Q: What surface of the target, a CinA family protein, does this 74-residue minibinder cover?

Target: MMKTQKLVEILKDKKITIGSVESMTGGMFASAITDIEGASGVFKGGLITYNSEEKITLAHVDSKTIDEFGVISWEVASQMAYNGRNLLNVDYCLSVTGNAGPTIEKGSQEIGQIFIAIANKEFIWGFPLNLDGSREKIRRMTVEAMIDAMMSIVK

Starting binder: MNKEEKKVYKVMKKVLKKAVKKSDKDEDAKPIFMEYGKLQAKHHKKFPKVMKKLSKDFFKNKMKAYQEEFKEDN

Here is the predicted structure of the unmutated complex.
């Protein structure tokens, strides 16, 4: 809550807009941001590409990239962030794909394997993680990591 | 990590530490994060284990806080 409020304040002060393309977090990042009063000035919206097909149809992820690298990959997270930024017309777009468990997804590596990406007009940063814990813990820690990564880049 | 991986890691860790240090001081770290990002683009396909370790370094102290906070809630 406090660090999320700080992120929103920084974004407001710098007149930076953000959006998101979420998979395993199911909208929890968007929910965390929009809990903050005044978030409508900085958070423009997001996509929930929970299944593989929605990454293609909604976020315009190249199906060949999914075939080659799997949905839980640096390459797919990067396309989600890049395309999301353009679709939402924001300064930065955050994306996340990963395996929160308890089962291993097709083409996935390990439970807790997460790829966060953040794109602006010039570049895409990637943050691969391996997290331990229950499904709920992994999802919550992932949202916290997204907030921390965004705050570090825009401060 | 093998010898080549350790070399890439040391170079990128130095840049990452600079970026994080400036950001923690509320100084303009964006140029250094841009440099770090260019190194990610150059190396991520060949050195995925290095990228994973660097990301762990980025979140190092924050990860402890996450684990403690979630553990308290359970």
């Amino acid at each position: 809550m406090m660090k999320t409020q700080k992120l929103v304040e920084i974004l407001k002060d710098k007149k930076i807009t953000i959006g998101s393309v979420e998979s395993m977090t199911g909208g929890m990042f968007a929910s965390a941001i929009t809990d903050i009063e005044g978030a409508s000035g900085v958070f423009k919206g997001g996509l929930i590409t929970y299944n593989s097909e929605e990454k293609i149809t909604l976020a315009h992820v190249d199906s060949k990239t999914i075939d080659e690298f799997g949905v839980i990959s640096w390459e797919v997270a990067s396309q989600m962030a890049y395309n999301g930024r353009n679709l939402l017309n924001v300064d930065y777009c955050l994306s996340v794909t990963g395996n929160a468990g308890p089962t291993i997804e097709k083409g996935s590596q390990e439970i807790g394997q997460i790829f966060i990406a953040i794109a602006n007009k010039e570049f895409i940063w990637g943050f691969p993680l391996n997290l331990d814990g229950s499904r709920e813990k992994i999802r919550r820690m992932t949202v916290e990591a997204m907030i921390d990564a965004m705050m570090s880049i825009v401060k | 990590m093998n010898k080549e991986e350790k070399k890439v890691y040391k170079v990128m860790k130095k840049v990452l530490k600079k970026a994080v240090k400036k950001s923690d001081k509320d100084e303009d770290a964006k140029p250094i994060f841009m440099e770090y990002g260019k190194l990610q683009a150059k190396h991520h396909k060949k050195f995925p284990k290095v990228m994973k370790k660097l990301s762990k370094d980025f979140f190092k102290n924050k990860m402890k806080a996450y684990q403690e906070e979630f553990k308290e809630d359970n």

A: It covers the target's strand from I124 to L131, the helical stretch from E136 to V154, and nearby W74 and K155, mainly using its own second and third helices. All structures and binding outcomes here are computed, not measured. Mutations always name binder residues, and the partners they touch belong to the target.

Q: Does F33->M/M63->L/Q67->E make a better or a worse binder? In helix 2, F33 touches target W125, S152 and I153. In helix 3, M63 rests on L129 and L131, while Q67 grazes K137 and M141.

A: A better one, by prediction, so this becomes the working design. M33 keeps the backbone hydrogen bond to W125 and the I153 contact, L63 meets M141, and E67 lies against M141 and forms a salt bridge with K137. That charge pairing may help, but no mutation is isolated.

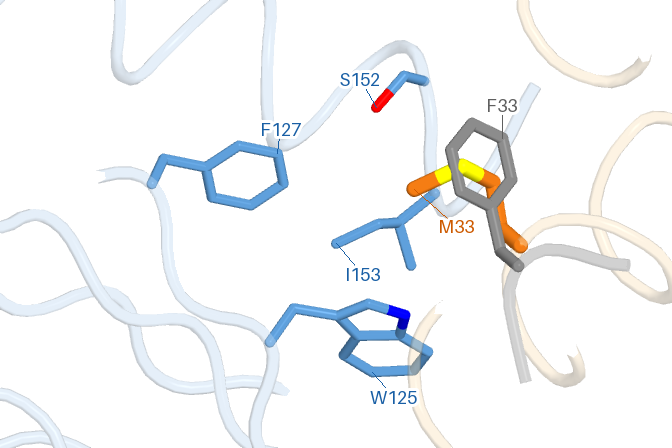
F33->M, with the old side chain gray, the new one orange, and target W125, F127, S152 and I153 blue. Here and below, any dashes link polar atoms that lie close in one sampled model; a bond that most other predictions lack is treated as absent in the text.

Q: K30, in helix 2, only brushes target Y92, I153 and K155. How well does the design bind after K30->L?

A: Probably far less well, so K30 stays. The binder shifts, and L30 settles against target Y82. A purely hydrophobic side chain here may favor a different placement.

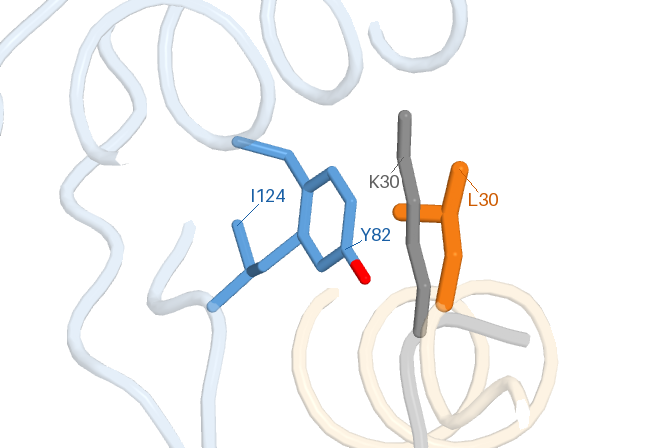
K30->L, with the binders superimposed, beside target Y82 and I124.

Q: If the working design acquires S23->W/D26->Y/F70->W, which way does binding move? S23, in helix 1, hydrogen-bonds through its backbone to target K155, loop residue D26 pairs with K6 and K155, and F70, in helix 3, lies on E136, K137 and R140.

A: Downward, most likely, so these are dropped. The binder docks differently: W23 makes backbone hydrogen bonds with target N130 and D132, Y26 lodges among L129, M141, E144, A145 and D148, and W70 has no lasting contact. The rearrangement obscures each mutation's share.

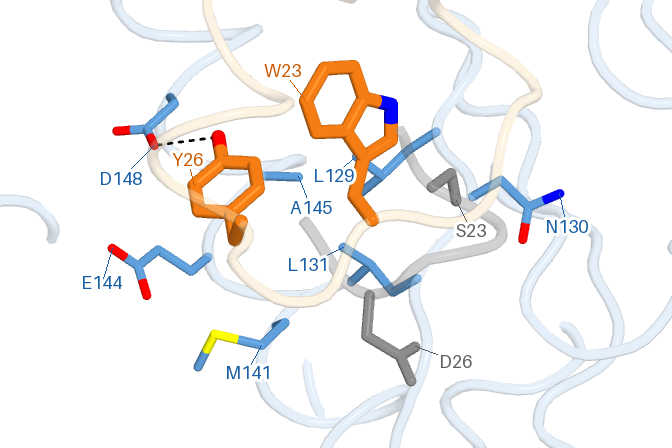
S23->W/D26->Y, with the binders superimposed, near target L129, N130, M141 and D148.

Q: True or false: F70->L alone, replacing the ring on target E136, K137 and R140, makes binding less tight.

A: True, binding is predicted to weaken, and F70 stays. L70 only skims K137 and R140, although binder L63 gains target A145. The broader ring probably covers those long side chains better.

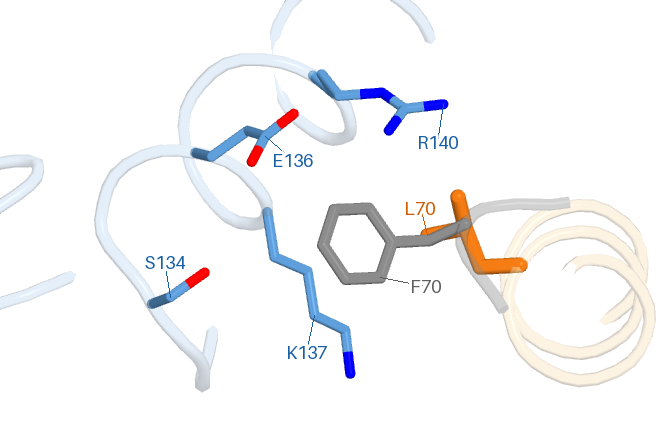
F70->L beside target S134, E136, K137 and R140.

Q: What happens with H44->P? This helix 2 histidine leans on target W74 and hydrogen-bonds to it.

A: Binding probably deteriorates sharply, so H44 is kept. No reliable bound arrangement emerges. Proline cannot reproduce that hydrogen bond and likely disrupts the helix too.

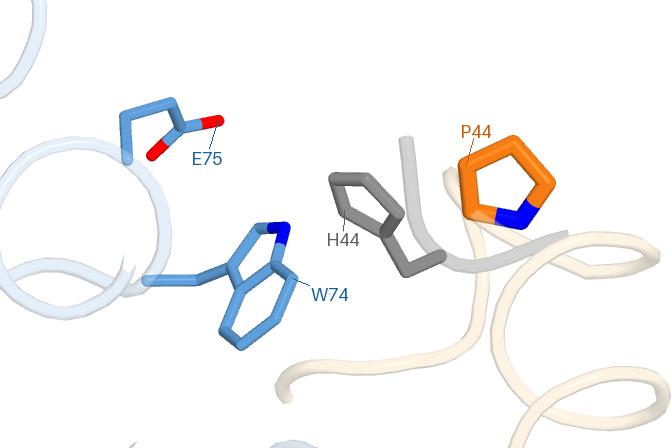
H44->P beside target W74 and E75.

Q: True or false: with D28->E/F70->D/D73->Q, the design no longer binds as well. Loop residue D28 grazes target K155, F70 covers E136, K137 and R140, and D73, in helix 3, forms a salt bridge with R140.

A: True, predicted binding is far worse, and the set is discarded. The binder's placement becomes uncertain. Removing both a ring and a charge partner from R140 is a plausible cause.

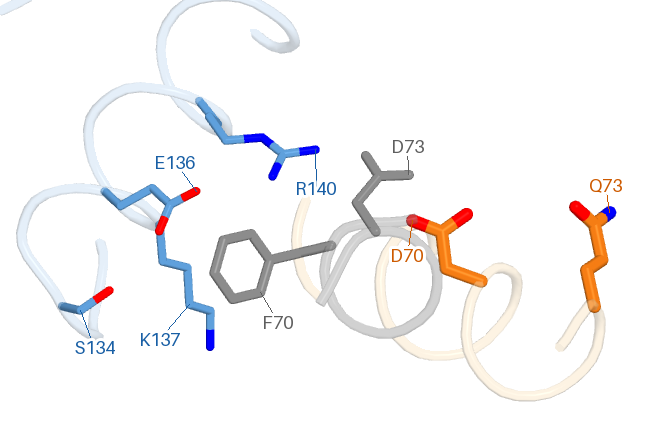
F70->D/D73->Q, overlaid on the earlier pose, near target E136, K137 and R140.

Q: Is the binder better or worse with K30->R, given the lysine's faint contact with target Y92, I153 and K155?

A: Better in the prediction, and R30 joins the working design. It rests against target V154, despite the like charge of target K14 nearby. Arginine's reach may add packing while keeping the position polar. Binder F58 also gains target D148.

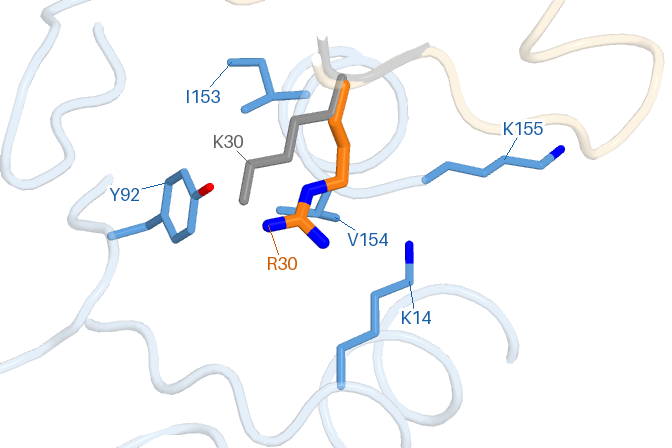
K30->R among target K14, Y92, I153, V154 and K155.

Q: How well does it bind after F59->L/L63->Y/F70->Y? Along helix 3, F59 touches target F127, L129 and A145, L63 touches L131 and M141, and F70 touches E136, K137 and R140.

A: Probably much less well, so none is kept. L59 reaches D148 but loses F127, Y63 scarcely meets L129 and L131, and Y70 finds no stable partner. Binder H44 also loses its hydrogen bond to W74. The smaller leucine and added hydroxyls may fit this face poorly.

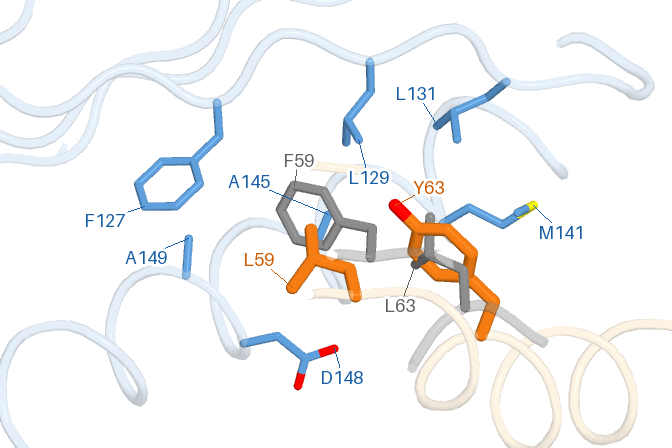
F59->L/L63->Y near target F127, L129, L131, M141 and A145.

Q: Which way would binding move with E27->Q/K38->N/L63->A? Loop residue E27 brushes target K155, K38 in helix 2 lies against F123, and L63 sits on L131 and M141.

A: Steeply downward, most likely, and the working design stands. The variant cannot be placed with confidence. Shortening positions 38 and 63 may remove packing from two helices at once.

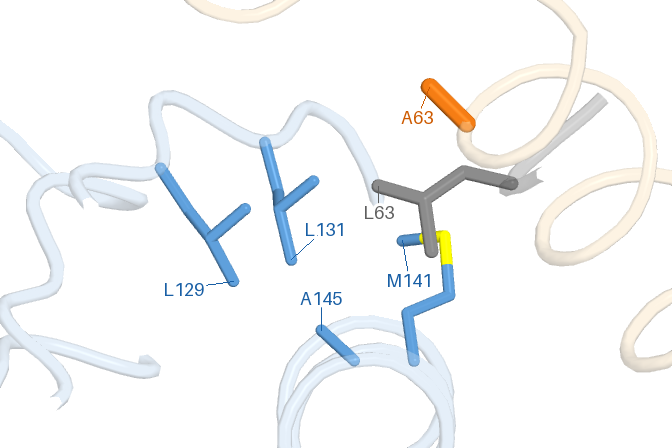
L63->A beside target L129, L131, M141 and A145.

Q: True or false: M34->Q/L63->F/Y66->F binds less tightly. M34, in helix 2, contacts target F123, L63 contacts L131 and M141, and Y66, in helix 3, contacts M141 and E144.

A: False; it is predicted to bind more tightly, and all three carry forward. Q34 retains F123, F63 spans L129, L131, M141 and A145, and F66 adds R140, though binder E67 loses its packing. Fuller coverage of the hydrophobic patch by F63 could explain the gain, but this round cannot separate the mutations.

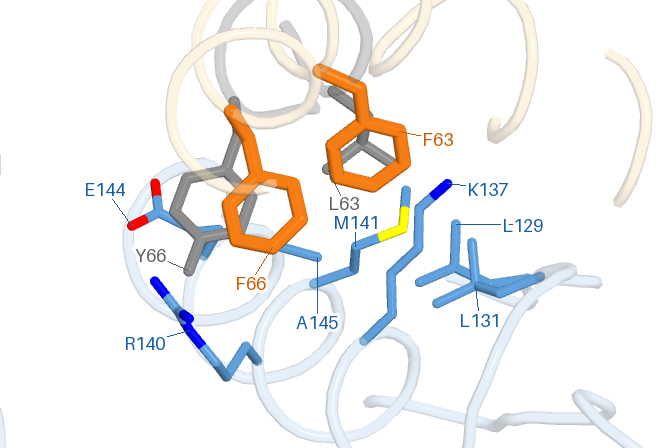
L63->F/Y66->F against target L129, L131, R140, M141, E144 and A145.

Q: What happens with A29->S/F59->V/F63->A? A29, in helix 2, hardly reaches target K155. F59 covers F127, L129, A145 and D148, and F63 covers L129, L131, M141 and A145.

A: Binding probably falls a long way, so these are left behind. No dependable pose appears. Losing two neighboring rings would presumably hollow out the hydrophobic center of the interface.

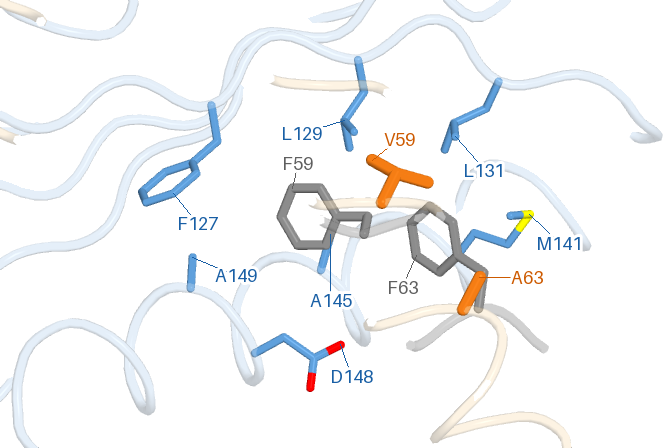
F59->V/F63->A, overlaid on the earlier pose, near target F127, L129, L131, M141 and A145.

Q: True or false: with only F59->V, at the site facing target F127, L129, A145 and D148, the design no longer binds as well.

A: True, modelled binding is far weaker, and F59 stays. Again the pose is uncertain, so this mutation suffices for a large loss. Valine is probably too short to fill the site, and its branching suits helices poorly.

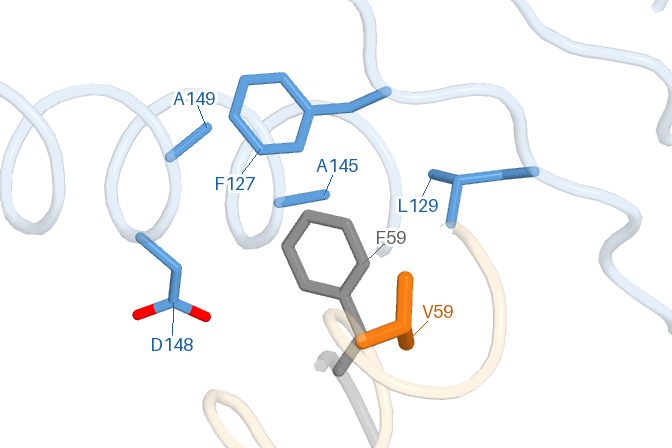
F59->V, overlaid on the earlier pose, near target F127, L129, A145 and D148.

Q: Does R30->K/K38->R/K45->W make a better or a worse binder? In helix 2, R30 touches target V154, K38 touches F123, and K45 grazes E75.

A: A much worse one, by prediction, so nothing changes. K30 only brushes Y92 and I153, and R38 keeps F123. W45 reaches target W74, but binder Q40 and M51 lose it. The tryptophan may displace useful contacts, and reverting position 30 probably costs something too.

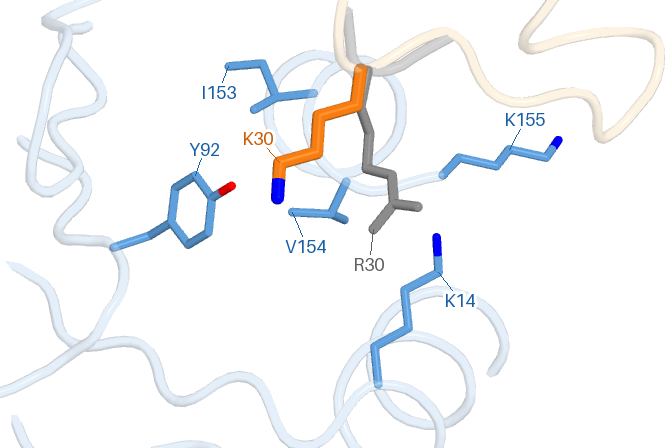
R30->K among target K14, Y92, I153, V154 and K155.

Q: K52, in helix 3, hydrogen-bonds to target N130. How well does the design bind after K52->E?

A: Probably about as well as before, and K52 remains. E52 trades the hydrogen bond for contact with target P128. Tolerance of a charge reversal suggests that the lysine is not essential.

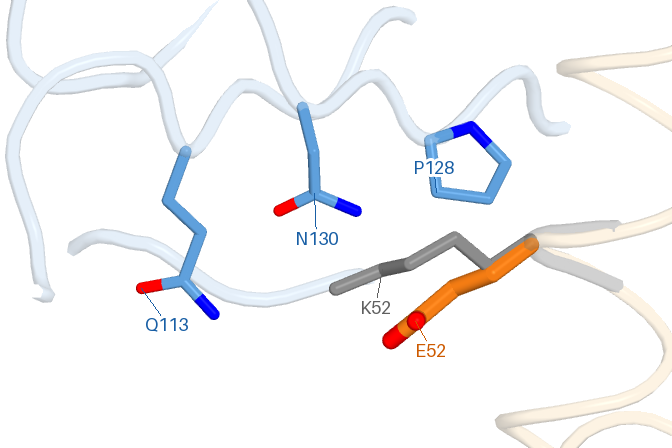
K52->E beside target Q113, P128 and N130.

Q: Where would R30->K/M33->I/S55->R take binding? R30 meets target V154, and M33 meets W125, S152 and I153. S55, in helix 3, nestles against F127 and P128, hydrogen-bonding to the latter's backbone.

A: Far downward, most likely, so the set is dropped. No convincing placement results. Arginine may be too bulky for the serine's site, although the other two mutations could contribute.

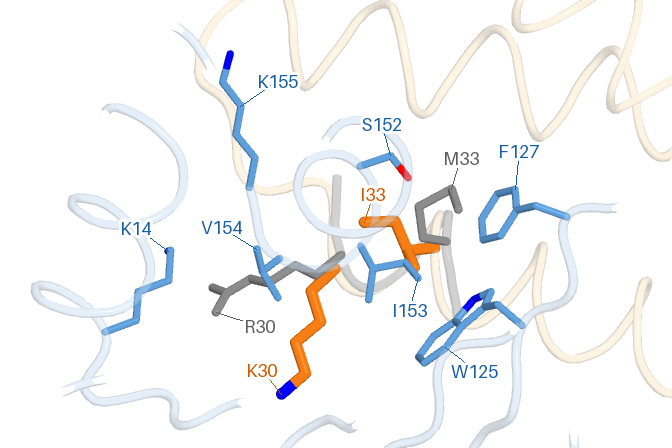
R30->K/M33->I, overlaid on the earlier pose, near target K14, W125, S152, I153 and V154.

Q: True or false: F63->I/F66->Y/E69->M binds less tightly. In helix 3, F63 spans target L129, L131, M141 and A145, F66 touches R140, M141 and E144, and E69 skims M1.

A: False; computed binding is roughly equal, and the working design is unchanged. I63 holds only L131, but Y66 exchanges R140 for A145 and a hydrogen bond to D148, while M69 meets E144. These gains may offset the reduced packing at position 63.

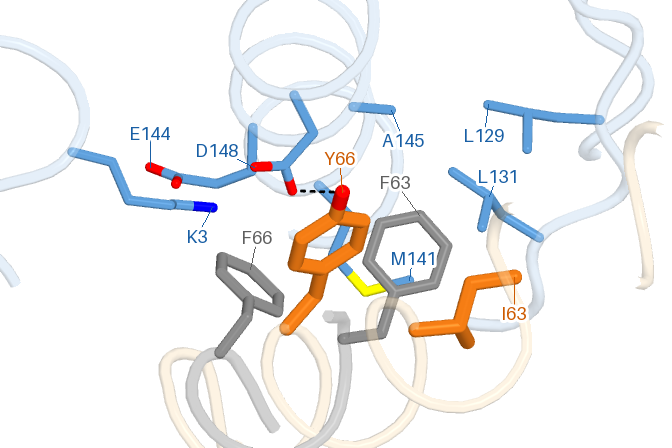
F63->I/F66->Y near target L129, L131, M141, E144, A145 and D148.

Q: What happens with D26->N/D28->N/D73->E? D26 forms a salt bridge with target K155, D28 grazes that lysine, and D73 pairs with R140.

A: Binding probably deteriorates greatly, so these are not adopted. The binder shifts, and none of the new residues holds a steady contact. Losing both salt bridges may be responsible, though their separate effects are unknown.

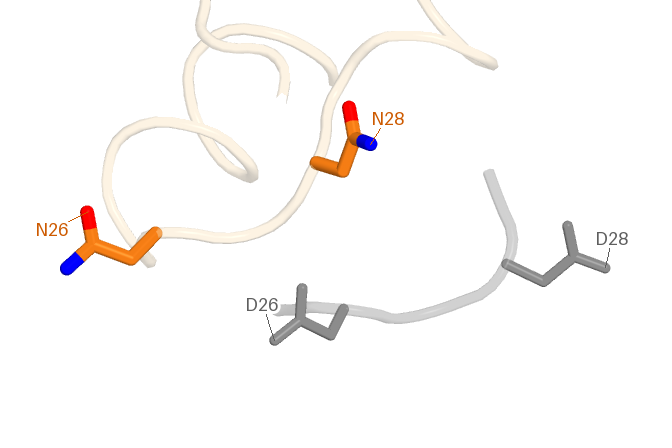
D26->N/D28->N, with the binders superimposed.

Q: Which design comes out best overall?

A: The one carrying K30->R/F33->M/M34->Q/M63->F/Y66->F/Q67->E. It is predicted to bind far better than the start, with a confidently modelled interface.

Its sequence: MNKEEKKVYKVMKKVLKKAVKKSDKDEDARPIMQEYGKLQAKHHKKFPKVMKKLSKDFFKNKFKAFEEEFKEDN

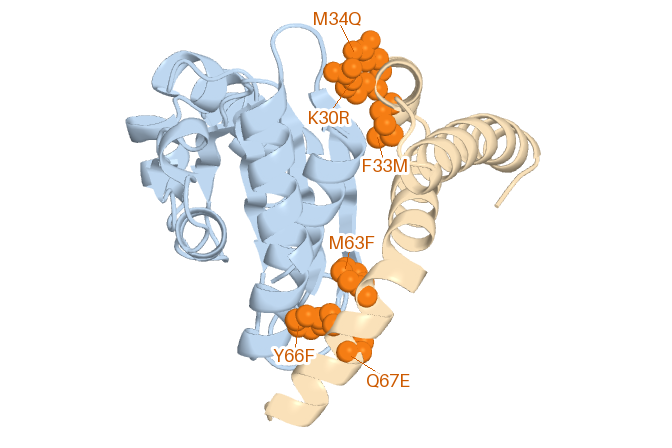
The whole final complex, with the target pale blue, the binder pale orange, and side chains that differ from the start as orange spheres.

Q: What does this target want from a binder?

A: The predictions favor a row of phenylalanines along binder helix 3. F59, on target F127, L129 and A145, and F70, on E136, K137 and R140, have the clearest support from single mutations. F63 and F66 cover the surface around target M141, although isoleucine and tyrosine there do about as well alongside M69.

Around that row, they favor acidic binder residues facing basic target ones: D26 with K155, E67 with K137, and D73 with R140. In helix 2, they favor a long, polar R30 against target V154 and a hydrogen-bonding H44 against W74. A small polar residue at binder position 55 also appears suitable, while position 52 accepts either charge.

They disfavor valine at 59, leucine at 30 or 70, and proline at 44. With less certainty, because those mutations came in groups, they also argue against alanine at 63, bulk at 45 or 55, and neutralizing the binder's acidic loop.